Side-chain swaps in a minibinder for a sugar phosphotransferase

The target was protein-N(Pi)-phosphohistidine--sugar phosphotransferase from Lactobacillaceae.

Target sequence: MGLFGLGKKKITETIYAPVNGKLKTLENVNDPVFAQKLMGDGFGVVPAQGNIYSPVEGIITSVFKTKHALGLKTSNGLEVMVHMGLDTVELAGKPFEILVEEGDKVKVQTPIAKMDLEQVRLAKKDTIILTIITNTADKIDSSSLSVENNADLKNGSKVMEAKLK

Starting binder: DEERREIIAALREFRRIYKRAKEENLSDDETAARLKDALERHPVIQRKAPSLYSFILNLIEKRELDGFFDLEVDDDEFFARYSR

The two are predicted to dock like this:
């Protein structure tokens, strides 16, 4: 993308915390695919409780078969994945209850899933909730976090500002 | 490092398959089939990056092929751009 400083107006989207908990910057996530941003820019929240809310306003575009992740798309075309836990595909959906369907319109803080934190911990899996902009390379000019690593968050708190190309 | 390089090589192969499919005007079904075959040829992704594997498989199954598979993957540029 060629920005020339010609006075073009940039669209900024805010990404919100999907769950109460502690912020983890991606570099501090114990999974190299997420930490190296192979799937895009974003952040994690180590959850204090298992009620998961939409981090954006948009439309649900997918519910993964194993229920560990949801895809969303904003009106500005950001594709956002909410990924519940690390290595939780192996749990075959057992800890997850999905509250939405593909095609549903959601707002920030709309309930989208429940995650049984105890069941995930008993399976010895990390419970971190990842919010990833999966089309970062295509859509994002720059991004910044509004909060520091390990900050306490409530669902619906502002976490990330994304400036679109 | 070796596994990272193998994953990056697989991502580059997906891009080549996607670009060739577009040049040949293949249907989404035909393109998805080629991408799925390539995914199966790189078992390291499922073994070492199960979240990435699941994401790729979901895109293939939903025929959401434009975007991720068209991304240029440069070992140094990609990680420098998004690892800081």
């Amino acid at each position: 993308m060629g920005l020339f400083g010609l006075g073009k107006k940039k669209i900024t989207e805010t990404i919100y915390a999907p769950v109460n908990g502690k912020l983890k910057t991606l570099e501090n996530v114990n999974d190299p695919v997420f930490a190296q941003k192979l799937m895009g820019d974003g952040f994690g929240v180590v959850p204090a409780q298992g009620n998961i809310y939409s981090p954006v306003e948009g439309i649900i575009t997918s519910v993964f078969k194993t229920k560990h992740a949801l895809g969303l798309k904003t009106s500005n075309g950001l594709e956002v994945m909410v990924h519940m836990g690390l290595d939780t595909v192996e749990l075959a959906g057992k800890p997850f209850e999905i509250l939405v369907e593909e095609g549903d319109k959601v707002k920030v803080q709309t309930p989208i899933a429940k995650m049984d934190l105890e069941q995930v911990r008993l399976a010895k899996k990390d419970t971190i909730i990842l919010t990833i902009i999966t089309n970062t390379a295509d859509k994002i000019d720059s991004s910044s976090l509004s909060v520091e690593n390990n900050a306490d968050l409530k669902n619906g708190s502002k976490v990330m500002e994304a400036k679109l190309k | 490092d070796e596994e990272r390089r193998e994953i990056i090589a697989a991502l580059r192969e997906f891009r080549r398959i996607y670009k060739r499919a577009k040049e040949e005007n293949l249907s989404d079904d035909e393109t998805a089939a080629r991408l799925k075959d390539a995914l199966e040829r790189h078992p390291v992704i499922q073994r070492k990056a199960p979240s990435l594997y699941s994401f790729i498989l979901n895109l293939i199954e939903k025929r959401e092929l434009d975007g991720f598979f068209d991304l240029e993957v440069d070992d140094d540029e990609f990680f420098a751009r998004y690892s800081r």

Every structure and binding outcome here comes from computation, and nothing was measured.

Trial 1 swapped the binder's Leu71 to Met, in a loop where the leucine rested on target Ala137. Predicted binding was essentially unchanged. Methionine, similarly hydrophobic, made the same contact, and the starting design remained the incumbent.

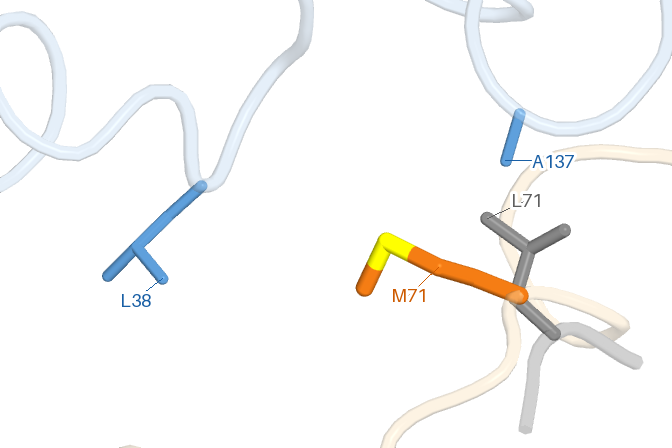
Leu71 to Met near target Leu38 and Ala137, with the old side chain gray, the new one orange and target residues blue. Dashes in these pictures mark polar contacts in a single prediction; a bond that most other predictions lack is treated as absent in the text.

Trial 2 changed Pro50 to Gly in helix 4, where the proline grazed target Asp87 and Val89. The swap was predicted to diminish binding and was dropped. No reliable pose emerged; glycine's flexibility may have loosened a helix that carried much of the interface.

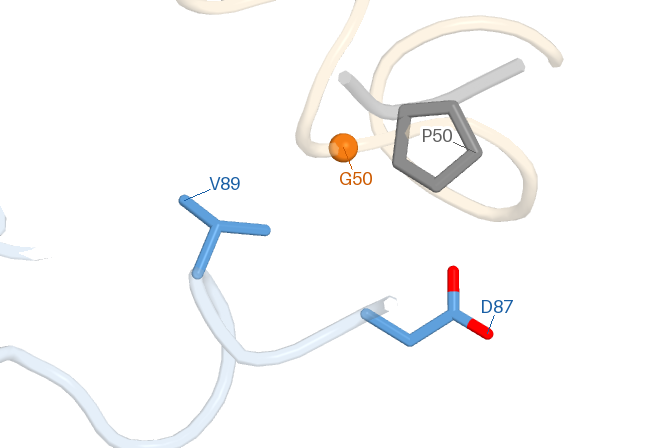
Pro50 to Gly beside target Asp87 and Val89.

In trial 3, Glu64 to Ser replaced a loop residue that only brushed target Thr61. This design was predicted to bind better and became the incumbent. The serine made no lasting contact, but binder Arg4 met target Gln36, and binder Phe78 moved from target Leu38 to Ala137. Any benefit was probably indirect.

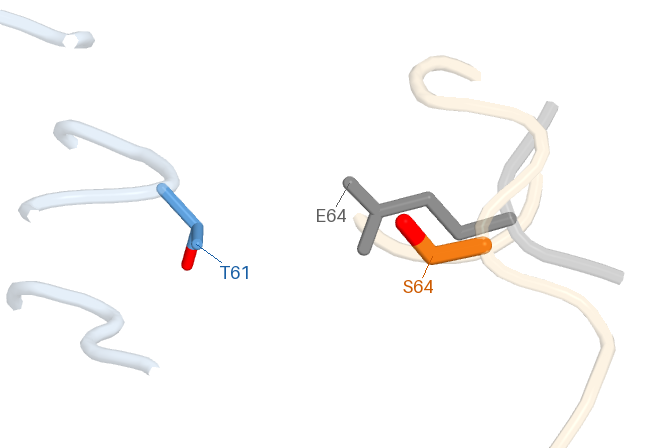
Glu64 to Ser near target Thr61.

Trial 4 combined Phe55 to Leu with Arg81 to Pro. The phenylalanine, in helix 4, lay against target Met39, Phe64 and Thr134, while the loop arginine had no steady partner. Together they were predicted to boost binding greatly, and both were kept. Leu55 retained target Met39 and Thr134, binder Ser51 and Phe68 gained contact with Met39, and binder Ser54 reached target Phe64, though Phe78 and Tyr82 lost contacts. The smaller leucine may have let the helix settle, but Pro81, while still off the interface, could also have contributed.

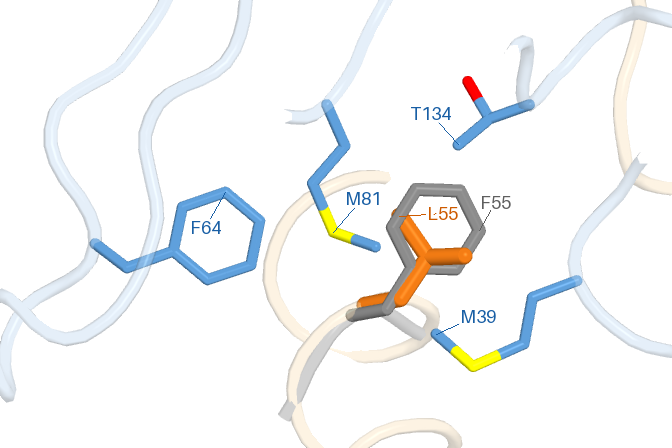
Phe55 to Leu among target Met39, Phe64, Met81 and Thr134.

Trial 5 made two swaps in helix 4, Leu52 to Ala and Ser54 to Asp. The leucine sat on target Val33 and Met39, and the serine on target Phe64. Predicted binding was far worse, so neither survived. The pose shifted, with Ala52 keeping the same partners and Asp54 moving to target Val89. Lost hydrophobic bulk or a charge beside nonpolar residues could each have been responsible.

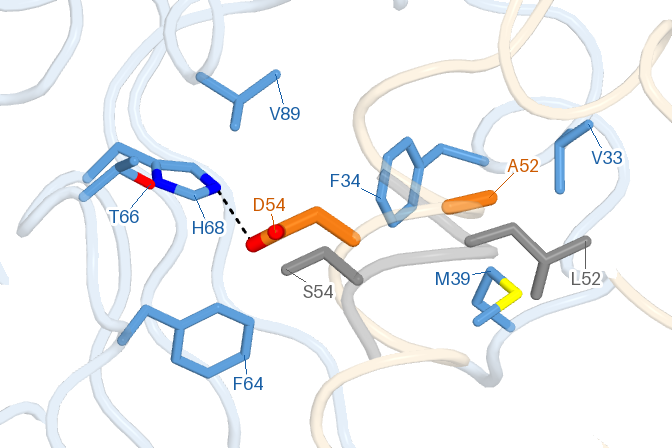
Leu52 to Ala and Ser54 to Asp, with target Val33, Phe34, Met39, Phe64, His68 and Val89.

Trial 6 turned Asp66 to Phe, at a loop position in faint contact with target Glu79. This was predicted to diminish binding sharply and was discarded. The ring lay against target Asp138, a poor partner for a hydrophobic group, though that hardly explained so large a loss.

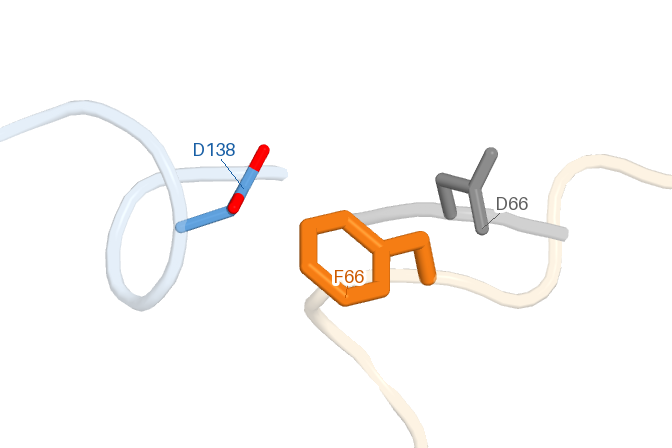
Asp66 to Phe beside target Asp138.

Trial 7 tested Leu52 to Val, again at the contact with target Val33 and Met39. The variant was predicted to bind much worse, and leucine stayed. It could not be placed on the target with confidence. Valine is shorter and less comfortable in helices, and either property may have mattered.

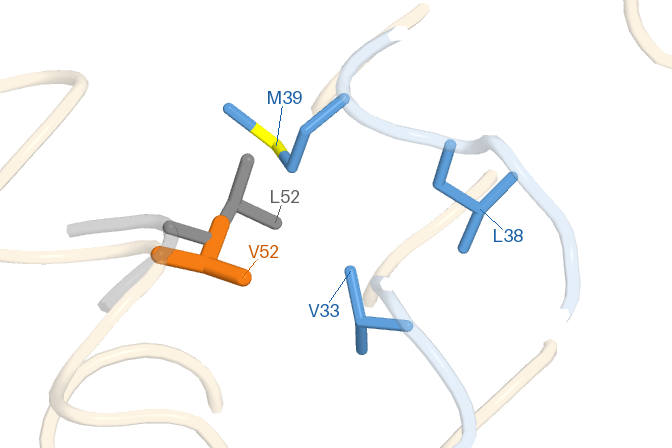
Leu52 to Val near target Val33, Leu38 and Met39.

Trial 8 swapped Asp70 to Pro, in a loop where the aspartate sat close to the equally negative target Asp138. The change was predicted to boost binding and was carried forward. Proline nestled against target Ala137 and Asp138, and binder Tyr82 hydrogen-bonded to the backbone of target Lys37, although some packing elsewhere was lost. Relief of charge repulsion was a likely reason, perhaps helped by a stiffer loop.

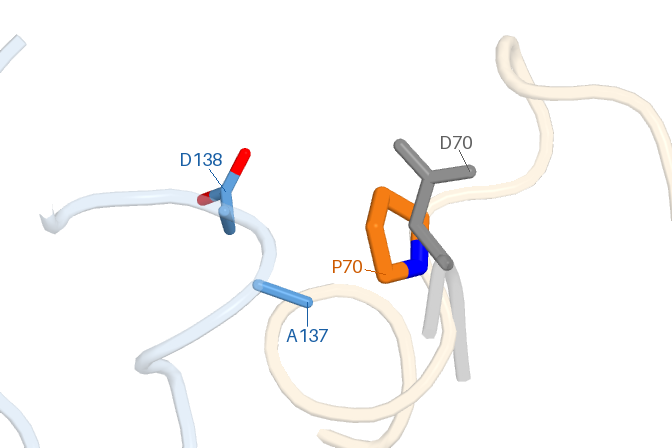
Asp70 to Pro beside target Ala137 and Asp138.

In trial 9, Arg47 to Glu reversed a charge in helix 3 that had no regular target contact. Predicted binding held level, and the incumbent stood. The glutamate found no partner either, which probably explained the indifference.

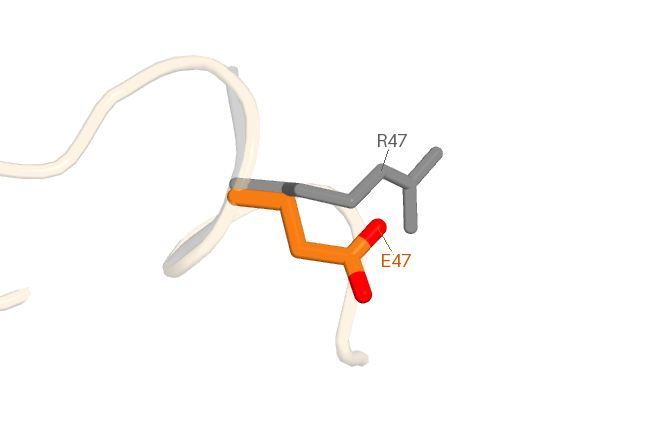
Arg47 to Glu, with no target residue close enough to draw.

Trial 10 changed Ser54 to Ala, where the serine now only skimmed target Phe64, His68 and Val89. The variant was predicted to bind about as well and was not adopted. Alanine leaned on target Phe64, suggesting that either small side chain could fit.

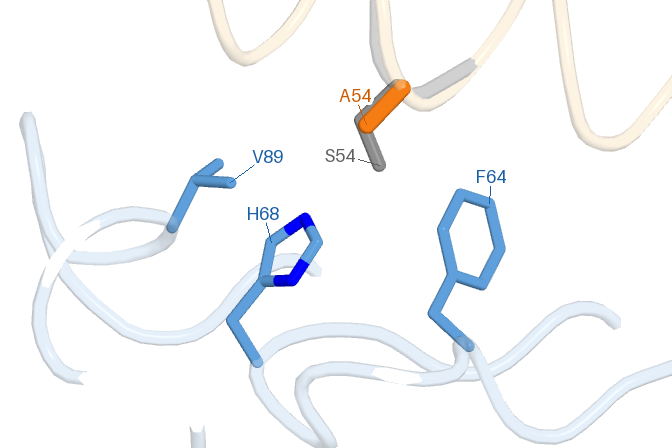
Ser54 to Ala near target Phe64, His68 and Val89.

Trial 11 paired Ile7 to Tyr with Leu52 to Phe. The isoleucine, in helix 1, lightly touched target Val33 and Leu38, and the leucine covered target Val33 and Met39. The pair was predicted to diminish binding and was set aside. Both rings packed against those same partners, but binder Ile8 lost target Leu38. The patch may have become crowded, though neither swap could be blamed individually.

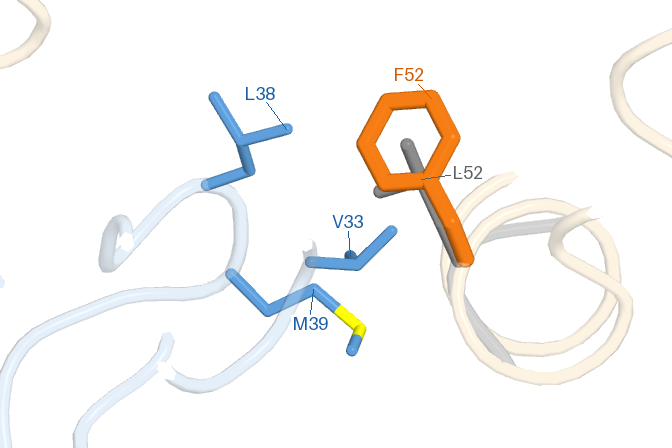
Leu52 to Phe near target Val33, Leu38 and Met39.

Trial 12 introduced Leu59 to Trp and Pro70 to Tyr. The leucine, in helix 4, just reached target Glu79, while the proline rested on target Ala137 and Asp138. With these swaps the design was predicted to bind far worse, and the incumbent held. No trustworthy pose was found. Either large ring might have been hard to accommodate, or the loop may have needed proline's rigidity.

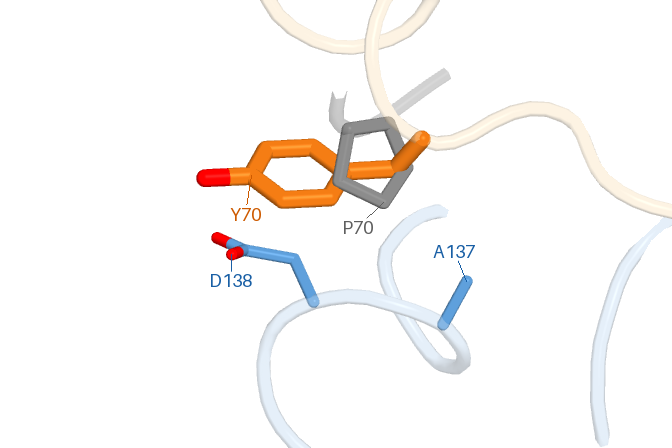
Pro70 to Tyr near target Ala137 and Asp138, with the variant overlaid on the earlier design's pose.

Trial 13 brought together Arg34 to Leu in helix 2, Gln46 to Arg in helix 3, Ser51 to Asp in helix 4 and Leu65 to Tyr in a loop. Only Ser51 had steady contacts, packing against target Phe34 and His83 and hydrogen-bonding to the histidine. The combination was predicted to bind better, and all four entered the incumbent. Asp51 kept those interactions, touched target Met39 and added a hydrogen bond to the backbone of target Asp87, despite nearby negative charge from that residue and target Asp31. Binder Ser54 also hydrogen-bonded to target His68, and binder Glu77 formed a salt bridge with target Lys165. The other three new residues stayed off the interface, making Asp51 a plausible but unproven source of the gain.

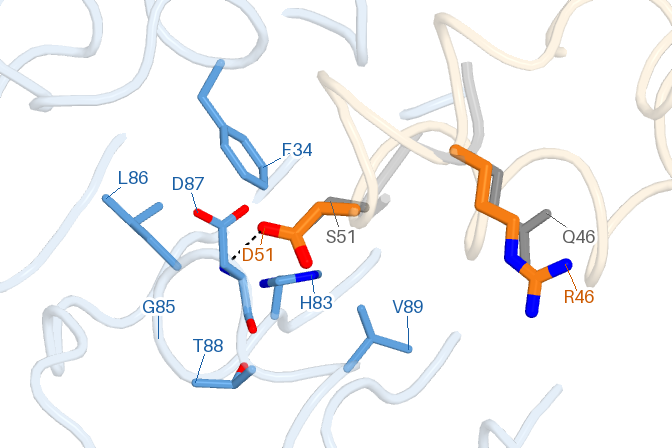
Ser51 to Asp and Gln46 to Arg, with target Phe34, His83, Gly85, Asp87 and Val89.

Trial 14 coupled Pro50 to Lys with Phe68 to Trp. The proline grazed target Asp87, Val89 and Glu90, and the loop phenylalanine lay on target Met39 and Thr134. Predicted binding was worse, and both were rejected. Lys50 formed a salt bridge with target Glu90, while Trp68 traded the phenylalanine's packing for a hydrogen bond to the backbone of target Leu38. The polar gains may not have repaid the lost packing, though losing Pro50 could also have hurt.

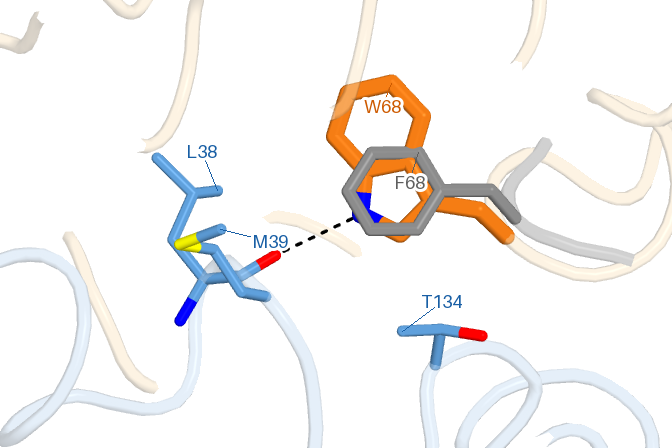
Phe68 to Trp near target Leu38, Met39 and Thr134.

Trial 15 revisited Ser54 to Ala, with the serine now hydrogen-bonded to target His68 and touching target Val89. Again predicted binding scarcely moved, and serine stayed. Alanine kept the Val89 contact but lost the hydrogen bond, and binder Glu77 lost its salt bridge, so neither interaction appeared essential.

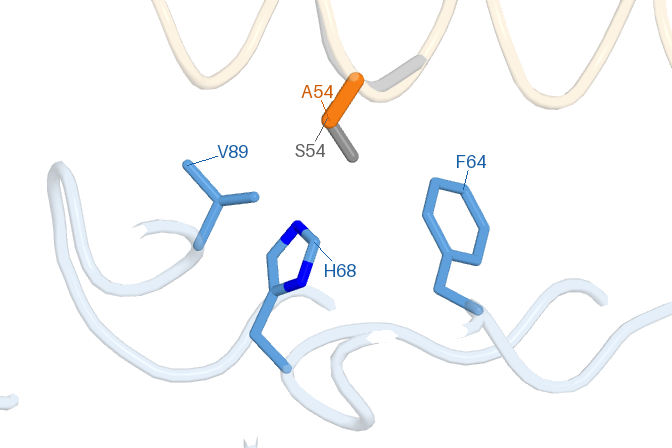
Ser54 to Ala beside target Phe64, His68 and Val89.

Trial 16 tested Phe68 to Leu alone, at the contact with target Met39 and Thr134. It was predicted to diminish binding and was not kept. Leucine only skimmed those residues and target Leu38, and binder Asp51 lost target Met39. The phenyl ring probably filled this spot more completely.

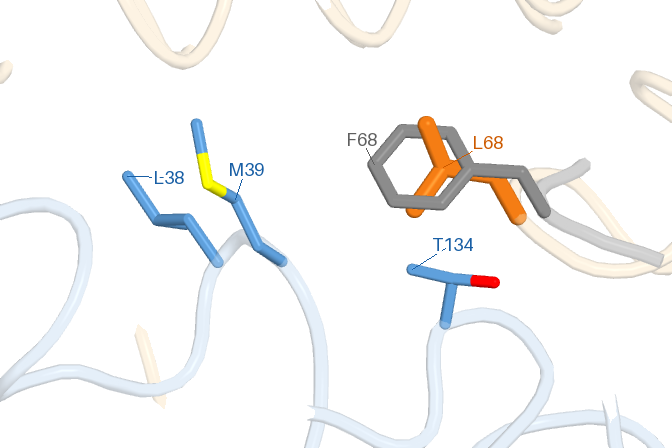
Phe68 to Leu near target Leu38, Met39 and Thr134.

The best design was the incumbent from trial 13, which had a confidently modelled interface and was predicted to bind far better than the start. It carried Arg34 to Leu, Gln46 to Arg, Ser51 to Asp, Phe55 to Leu, Glu64 to Ser, Leu65 to Tyr, Asp70 to Pro and Arg81 to Pro.

Final binder: DEERREIIAALREFRRIYKRAKEENLSDDETAALLKDALERHPVIRRKAPDLYSLILNLIEKRSYDGFFPLEVDDDEFFAPYSR

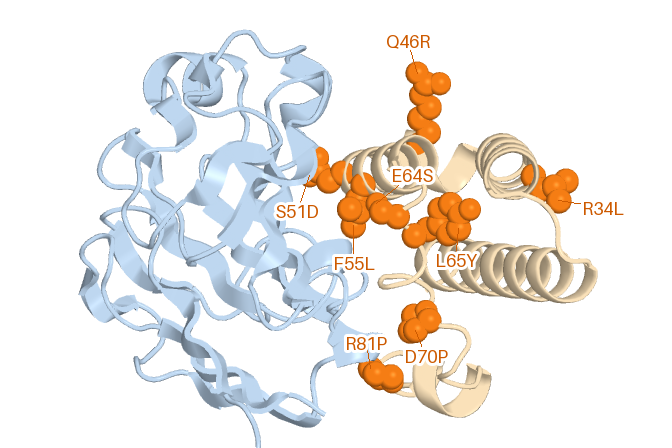
The final complex, with the target pale blue, the binder pale orange and side chains that differ from the start as orange spheres.

Overall, the predictions favored closely fitted hydrophobic side chains over target Val33, Met39 and Thr134, supplied by the binder's Leu52, Leu55 and Phe68. They also favored a small hydrogen-bonding residue at binder position 51 facing target His83, with aspartate present in the best design, serine or alanine at 54, and proline at 70 against target Ala137 and Asp138. Binder Glu61 and Lys62 formed salt bridges with target Lys65 and Glu102, but their value went untested.

The predictions argued against Gly50, Val52, Phe66 and Leu68 in the binder, and against an aspartate at 70 beside target Asp138. Designs with larger aromatics at 7 and 52, at 59 and 70, or at 68 were also predicted to bind worse, although those swaps were only tried in pairs.